Biochemist: How does a binder grip a site made largely of loops, where cysteines and methionines lie among small polar residues and a few charges? The target is a metal-binding protein from Gammaproteobacteria, and the binder is a 77-residue minibinder.

Target: MRKILLFTAILILGACSENSADGASGSALLTNEDETSSLALTVYKTPTCGCCGAWVDHMENAGFSITVHDQEDLNPIKDKHKIAPSNQSCHTGILDGYVFEGHIPAHIVKRFLKEQPEDTLGLTVPGMPLGSPGMEMNDRFHAYDVLLMKADGSTSVYEHIAKPEDSKGS

Starting binder: QQQKEDYYSAERIRAYFRAMRILKKYREDNGKKNISKEEAVRVAKKYLGGNYQYFVQAFIGVDEDEAIEMAVHFVNN

Predicted complex (target, then binder):
């Protein structure tokens, strides 16, 4: 509704002294978003999906710029992108025509985007595995696979996530 | 076997969407800041009927009690 461009005026805390107003010159050097802003991800989710929102936060913290579309019926989006029923999760991410379905760790999405495999629809984590990004509950964890979805409709294991550390990328 | 499993996987996600909508609406309609696990089970079973188990099964790697705990966490937060 309202387009508010919030330029964060980075206060120059190191700018001591009496005439701190000169620190404003440095702010122009801090407006450069060249490396991280190229990760523009669109996410489709239902308005009431809390774990979907938590995944969005995970991706933002990793440097993605997120546009969220809240809608009650995600079937048209999943059908449009040819996401087979067995590959579906609670949210659908789109970046540069690739599909990122579900609670995929950000670092794995970044590696996939760097590799750009041929004849590939994208990645999925089907369902909502305990301990995947956005599904954290204390220290509990269930091992899960990140699957590669091929354009021909087949899938393969892209990465097996055996430990919570691998889910976080650290 | 595979086609049947594919169908049930999508049913789990749809049951999850409906459950979360129902539980959040129940919380709001009753003026509650939080719902309990007991309320969540009762309300979800009432409105989902036979699809209640698909909702639970959308949470991979957990039993029903843990699934409800997770759902309540997301409803209340």
């Amino acid at each position: 509704m309202r387009k508010i461009l919030l330029f964060t005026a980075i206060l120059i805390l190191g700018a001591c002294s009496e005439n701190s107003a000169d620190g404003a010159s440095g702010s122009a050097l801090l407006t450069n978003e060249d490396e991280t802003s190229s990760l523009a991800l669109t996410v489709y989710k239902t308005p009431t999906c809390g774990c979907c929102g938590a995944w969005v936060d995970h991706m933002e913290n990793a440097g993605f710029s997120i546009t969220v579309h809240d809608q009650e019926d995600l079937n048209p989006i999943k059908d449009k992108h040819k996401i087979a029923p067995s590959n579906q999760s609670c949210h659908t991410g789109i970046l540069d025509g690739y599909v990122f379905e579900g609670h995929i760790p950000a670092h794995i999405v970044k590696r996939f985007l760097k590799e750009q495999p041929e004849d590939t629809l994208g990645l999925t984590v089907p369902g909502m595995p305990l301990g995947s990004p956005g599904m954290e509950m204390n220290d509990r964890f269930h091992a899960y696979d990140v699957l590669l979805m091929k354009a021909d409709g087949s899938t393969s294991v892209y990465e097996h996530i055996a430990k919570p550390e691998d889910s976080k990328g650290s | 076997q595979q086609q049947k499993e594919d169908y049930y996987s999508a049913e789990r996600i749809r049951a999850y969407f409906r459950a979360m909508r129902i539980l959040k609406k129940y919380r709001e309609d009753n003026g509650k800041k939080n719902i309990s696990k007991e309320e969540a089970v009762r309300v979800a079973k009432k409105y989902l009927g036979g699809n209640y188990q698909y909702f639970v099964q959308a949470f991979i790697g957990v039993d029903e009690d843990e699934a409800i705990e997770m759902a309540v966490h997301f409803v209340n937060n």

Structural biologist: Every structure and binding outcome here is computed, not measured. Each step makes swaps in the baseline, the best binder so far.

Biochemist: Do K24R and F74L together gain affinity?

Structural biologist: No, predicted affinity falls sharply. In the baseline, binder Lys24 rests against target Thr48, and Phe74 on helix 4 covers target Gly50, Cys51 and Met135. The variant has no reliable docked position, and neither swap can be singled out.

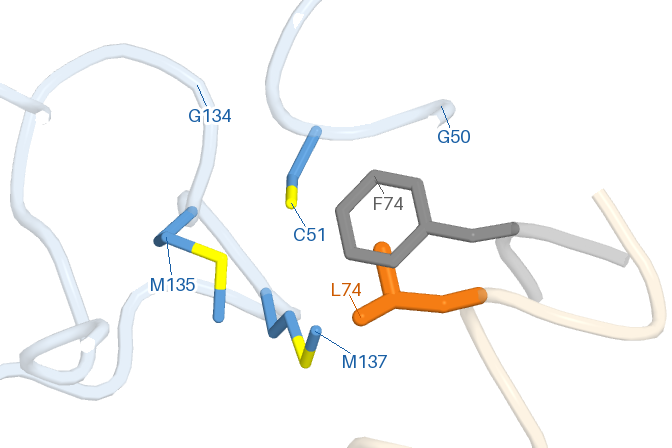
F74L near target Gly50, Cys51 and Met135, with the old side chain gray, the new one orange and target residues blue. Throughout, dashed lines are the polar contacts of just the one model drawn; some don't hold up in repeat predictions, and the text doesn't count them.

Biochemist: Are A10G and M70L worth making?

Structural biologist: Probably not; binding is predicted to fall. Without its methyl group, binder position 10 on helix 1 only grazes target Pro85. On helix 4, Leu70 keeps methionine's contacts with target Met135 and Met137 but loses Leu130. Either loss could matter.

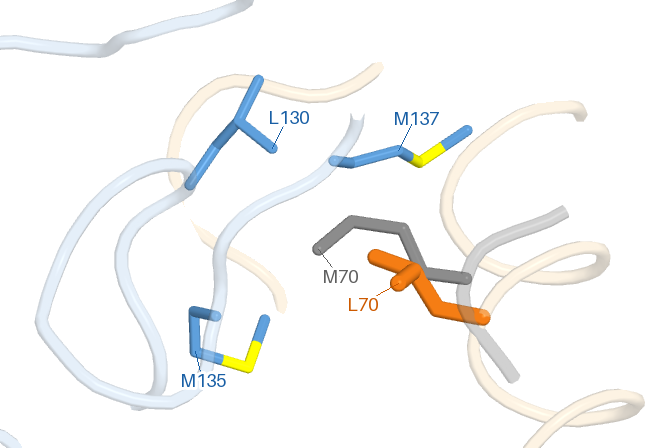
M70L beside target Leu130, Met135 and Met137.

Biochemist: What's the effect of I13V?

Structural biologist: Negative, as modelled. Binder Ile13 on helix 1 lies against target Ser89, and valine touches both Ser89 and Gln88. The shorter side chain may fill the space less well, though the contacts don't show why.

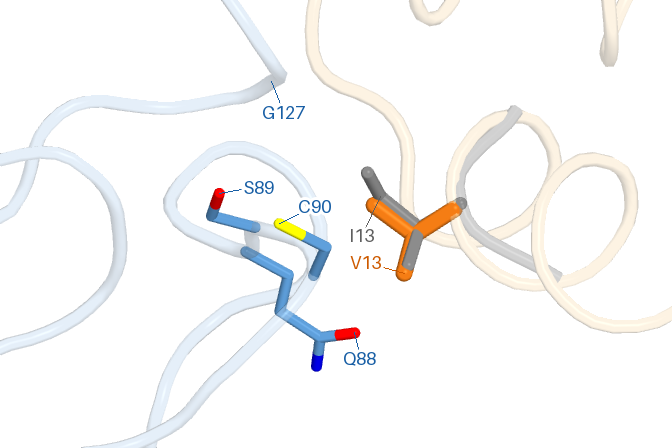
I13V with target Gln88, Ser89 and Cys90.

Biochemist: Is the variant with D6N and Y8D stronger than the baseline?

Structural biologist: Yes, it is predicted to be stronger, and both swaps carry forward. Both sit on helix 1. Binder Asn6 keeps aspartate's contact with target Ser86 and adds a backbone-to-backbone hydrogen bond to it. Position 8 has no lasting target contact either way, but the credit can't be divided.

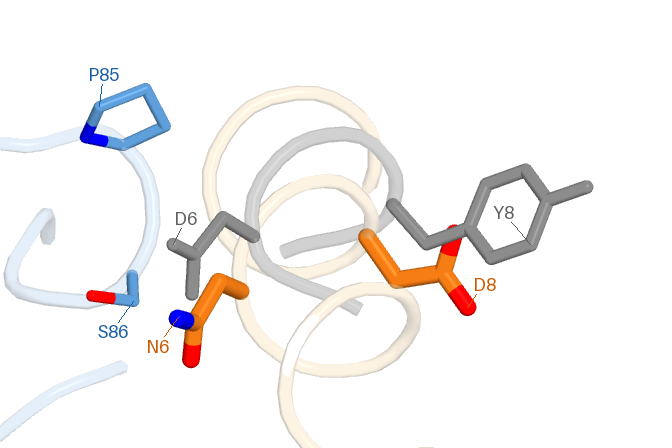
D6N and Y8D, with target Pro85 and Ser86.

Biochemist: True or false: A10V with A58K strengthens binding.

Structural biologist: False; predicted binding is much weaker. Binder Ala10 nestles against target Pro85 with a backbone hydrogen bond, and Ala58 on helix 3 bonds to the backbone of target Met128. The variant finds no dependable pose. Larger side chains may crowd these close approaches, but either could be responsible.

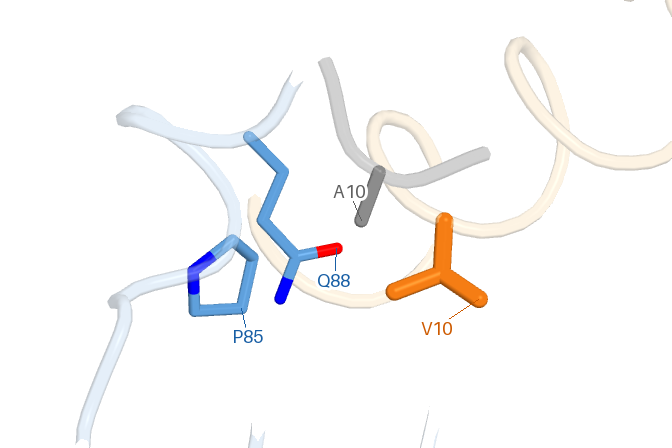
A10V near target Pro85 and Gln88.

Biochemist: Does M70L alone gain affinity?

Structural biologist: Yes, predicted affinity improves, and it joins the baseline. Binder Leu70 now meets target Leu130, Met135 and Met137, just as methionine does. A less flexible hydrophobic side chain may settle there at lower cost. This points to A10G as the liability in the earlier pair, although the baseline differs.

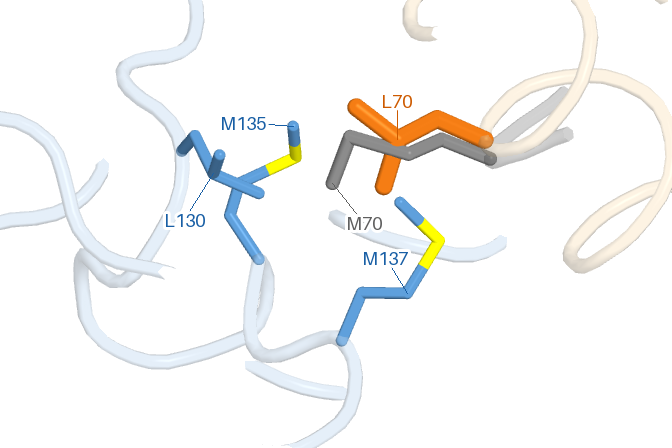
M70L with target Leu130, Met135 and Met137.

Biochemist: Is K32L worth it?

Structural biologist: Not for binding; no real change is expected, so Lys32 stays. Neither residue in this binder loop holds a contact with the target. Elsewhere, binder Asn6 regains contacts with target Ser86 that have lapsed in the baseline, so those look marginal.

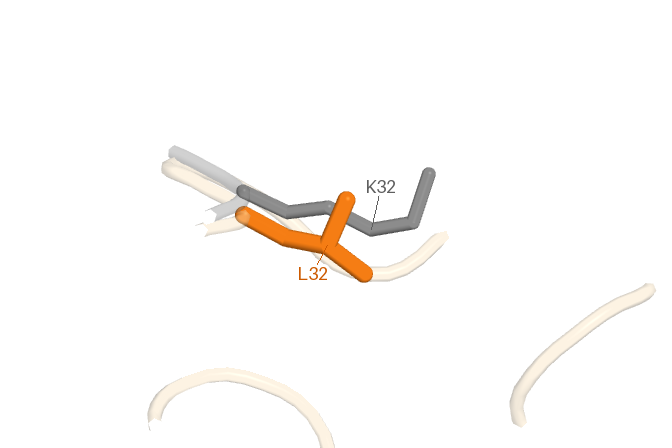
K32L, with no target residue close enough to be drawn.

Biochemist: What do V62A and F74I do?

Structural biologist: The predicted effect is negative. In a binder loop, Ala62 scarcely reaches target Leu130, which valine rests on. Ile74 keeps target Cys51 but gives up Gly50 and Met135, and binder Leu70 also loses Met135. New contacts, from binder Ile13 to target Gly127 and binder Glu66 to target Met137, apparently can't offset the thinner hydrophobic cover.

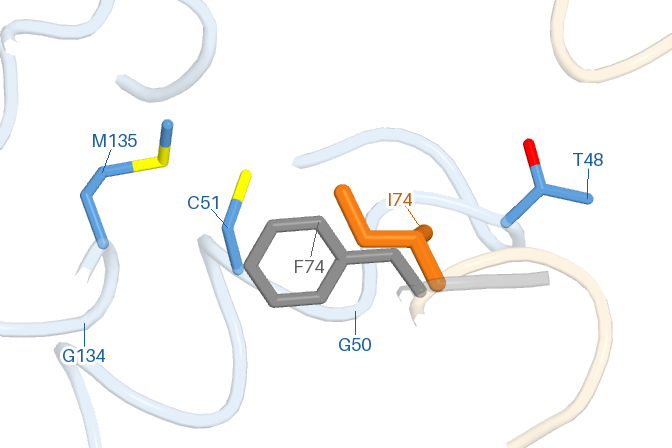
F74I near target Gly50, Cys51 and Met135.

Biochemist: Is the R21K variant stronger than the baseline?

Structural biologist: No, it is modelled as equivalent, so Arg21 stays. That arginine on binder helix 1 forms a salt bridge with target Glu72, whereas lysine just brushes Glu72 and Thr48. The bridge seems to add little, perhaps because water competes for both charges.

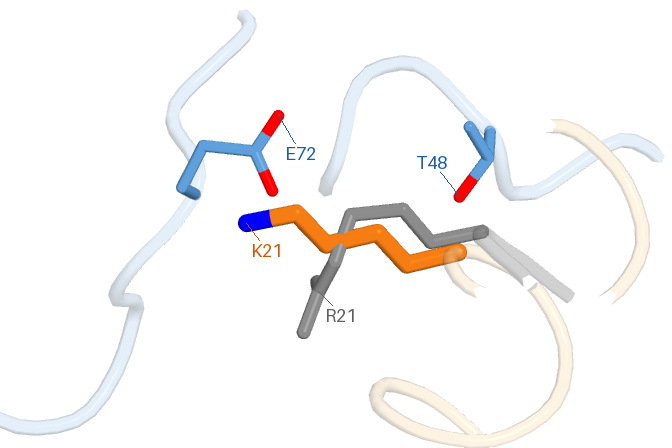
R21K with target Thr48 and Glu72.

Biochemist: True or false: F74L alone strengthens binding.

Structural biologist: False; predicted binding drops steeply. Like isoleucine, binder Leu74 retains only target Cys51, losing Gly50 and Met135. A flat aromatic ring can lie over a glycine and against sulfur-bearing side chains, which branched aliphatic residues seem unable to match here. This swap could account for the first step's loss, leaving K24R unresolved.

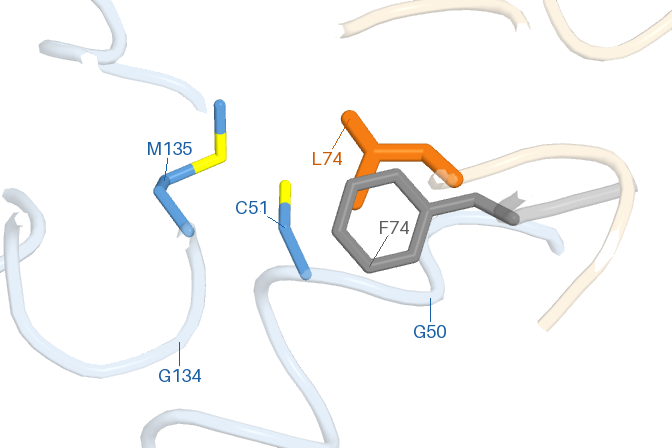
F74L with target Gly50, Cys51 and Met135.

Biochemist: Do S9T and R21W together gain affinity?

Structural biologist: No, predicted affinity is about unchanged, and neither is kept. On helix 1, binder Thr9 still touches target Ser86 but loses serine's hydrogen bond to the Gln88 backbone. Trp21 trades the salt bridge for glancing contact with target Glu72 and Thr48. Meanwhile, binder Asn6 picks up target Ser86, and binder Leu70 loses target Met135. The bridge again looks dispensable, though effects could cancel.

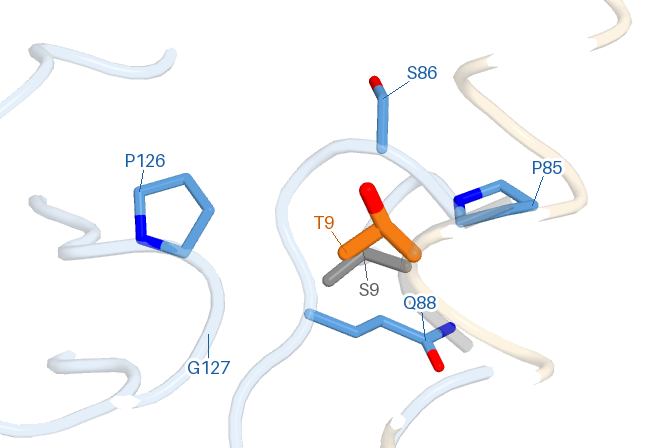
S9T near target Pro85, Ser86 and Gln88.

Biochemist: Is Y16E worth making?

Structural biologist: Probably not; a large loss of binding is predicted. Binder Tyr16 on helix 1 spans target Cys49, Cys90 and Met128, while glutamate reaches only Met128. The likely costs are losing the ring and placing a charge among sulfur-bearing side chains.

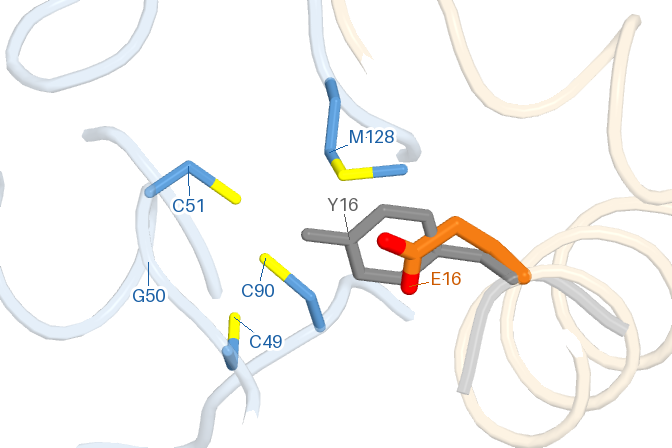
Y16E with target Cys49, Cys90 and Met128.

Biochemist: And the effect of F17E?

Structural biologist: Positive, by prediction, and it enters the baseline. Binder Phe17 on helix 1 touches target Thr46, Leu74 and Cys90, whereas glutamate keeps only Thr46. The contacts don't explain the gain. Perhaps this position is exposed enough for a carboxylate to stay hydrated.

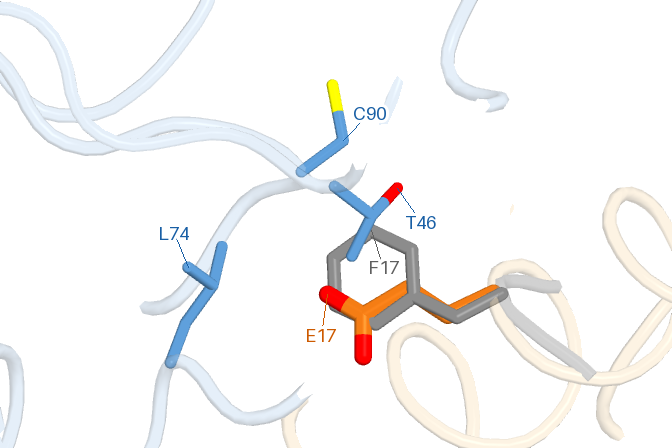
F17E with target Thr46, Leu74 and Cys90.

Biochemist: Is the I60Q variant stronger than the baseline?

Structural biologist: No, it is predicted to be weaker. Binder Ile60, in a loop, lies along target Gly127, Met128 and Pro129, pairing its backbone with those of Met128 and Leu130. Glutamine exchanges all that for a hydrogen bond to the backbone of target Pro126. Isoleucine's hydrophobic fit probably holds the two backbones in register.

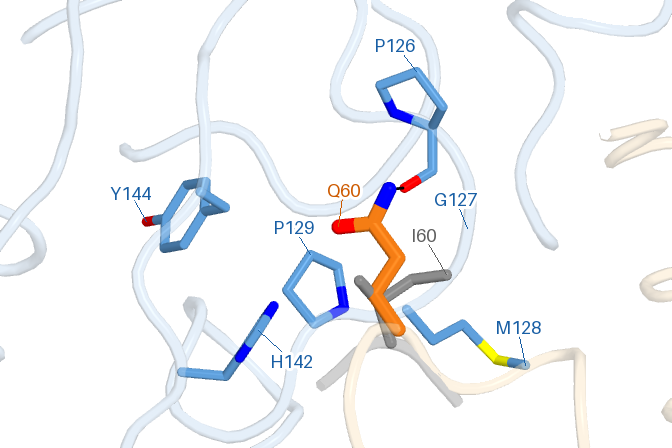
I60Q near target Pro126, Gly127, Met128 and Pro129.

Biochemist: True or false: I13M strengthens binding.

Structural biologist: False; predicted binding is essentially unchanged, so Ile13 stays. Binder Met13 keeps isoleucine's contacts with target Ser89 and Cys90 and adds Gly127. Alongside the valine result, this suggests that the position needs enough bulk but gains nothing from extra reach.

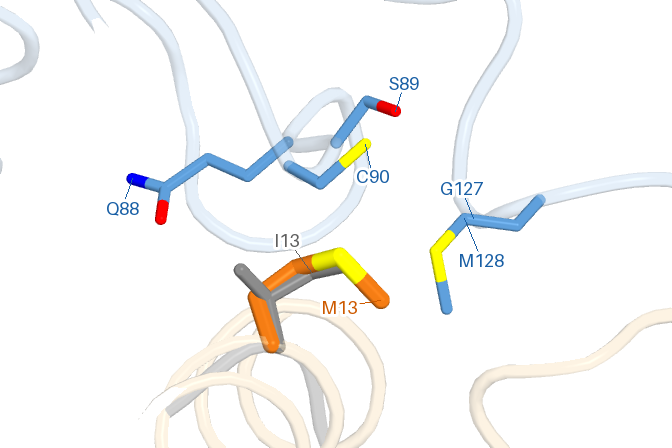
I13M with target Ser89, Cys90 and Gly127.

Biochemist: Which design comes out best overall?

Structural biologist: The one carrying D6N, Y8D, F17E and M70L. It is predicted to bind far better than the start, with a confidently modelled interface.

Final binder: QQQKENYDSAERIRAYERAMRILKKYREDNGKKNISKEEAVRVAKKYLGGNYQYFVQAFIGVDEDEAIELAVHFVNN

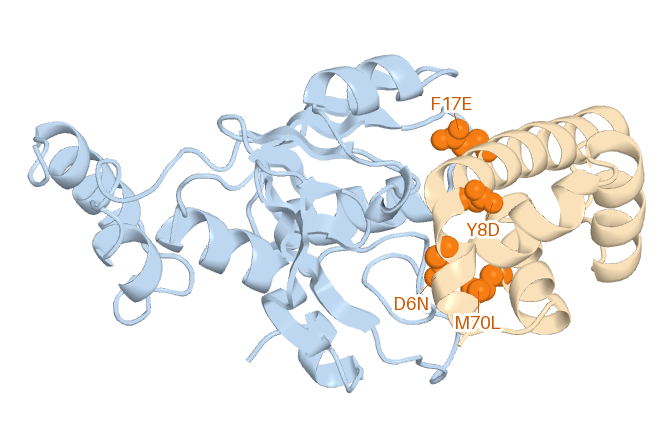
The final complex, with the target pale blue, the binder pale orange and side chains that differ from the start as orange spheres.

Biochemist: So what does this target want from a binder?

Structural biologist: The predictions favor aromatic rings on its sulfur-rich patches: binder Tyr16 against target Cys49, Cys90 and Met128, and binder Phe74 over target Gly50, Cys51 and Met135. They favor binder Ile60 along the target's Met128 loop, leucine at binder position 70, and isoleucine or methionine at 13. On evidence from paired swaps only, keep binder Ala10, Ala58 and Val62, and take Asn6 with Asp8.

Binder position 17 does better with glutamate than phenylalanine, while the salt bridge from 21 appears optional. Avoid glutamate at 16, glutamine at 60, valine at 13 and branched aliphatic residues at 74.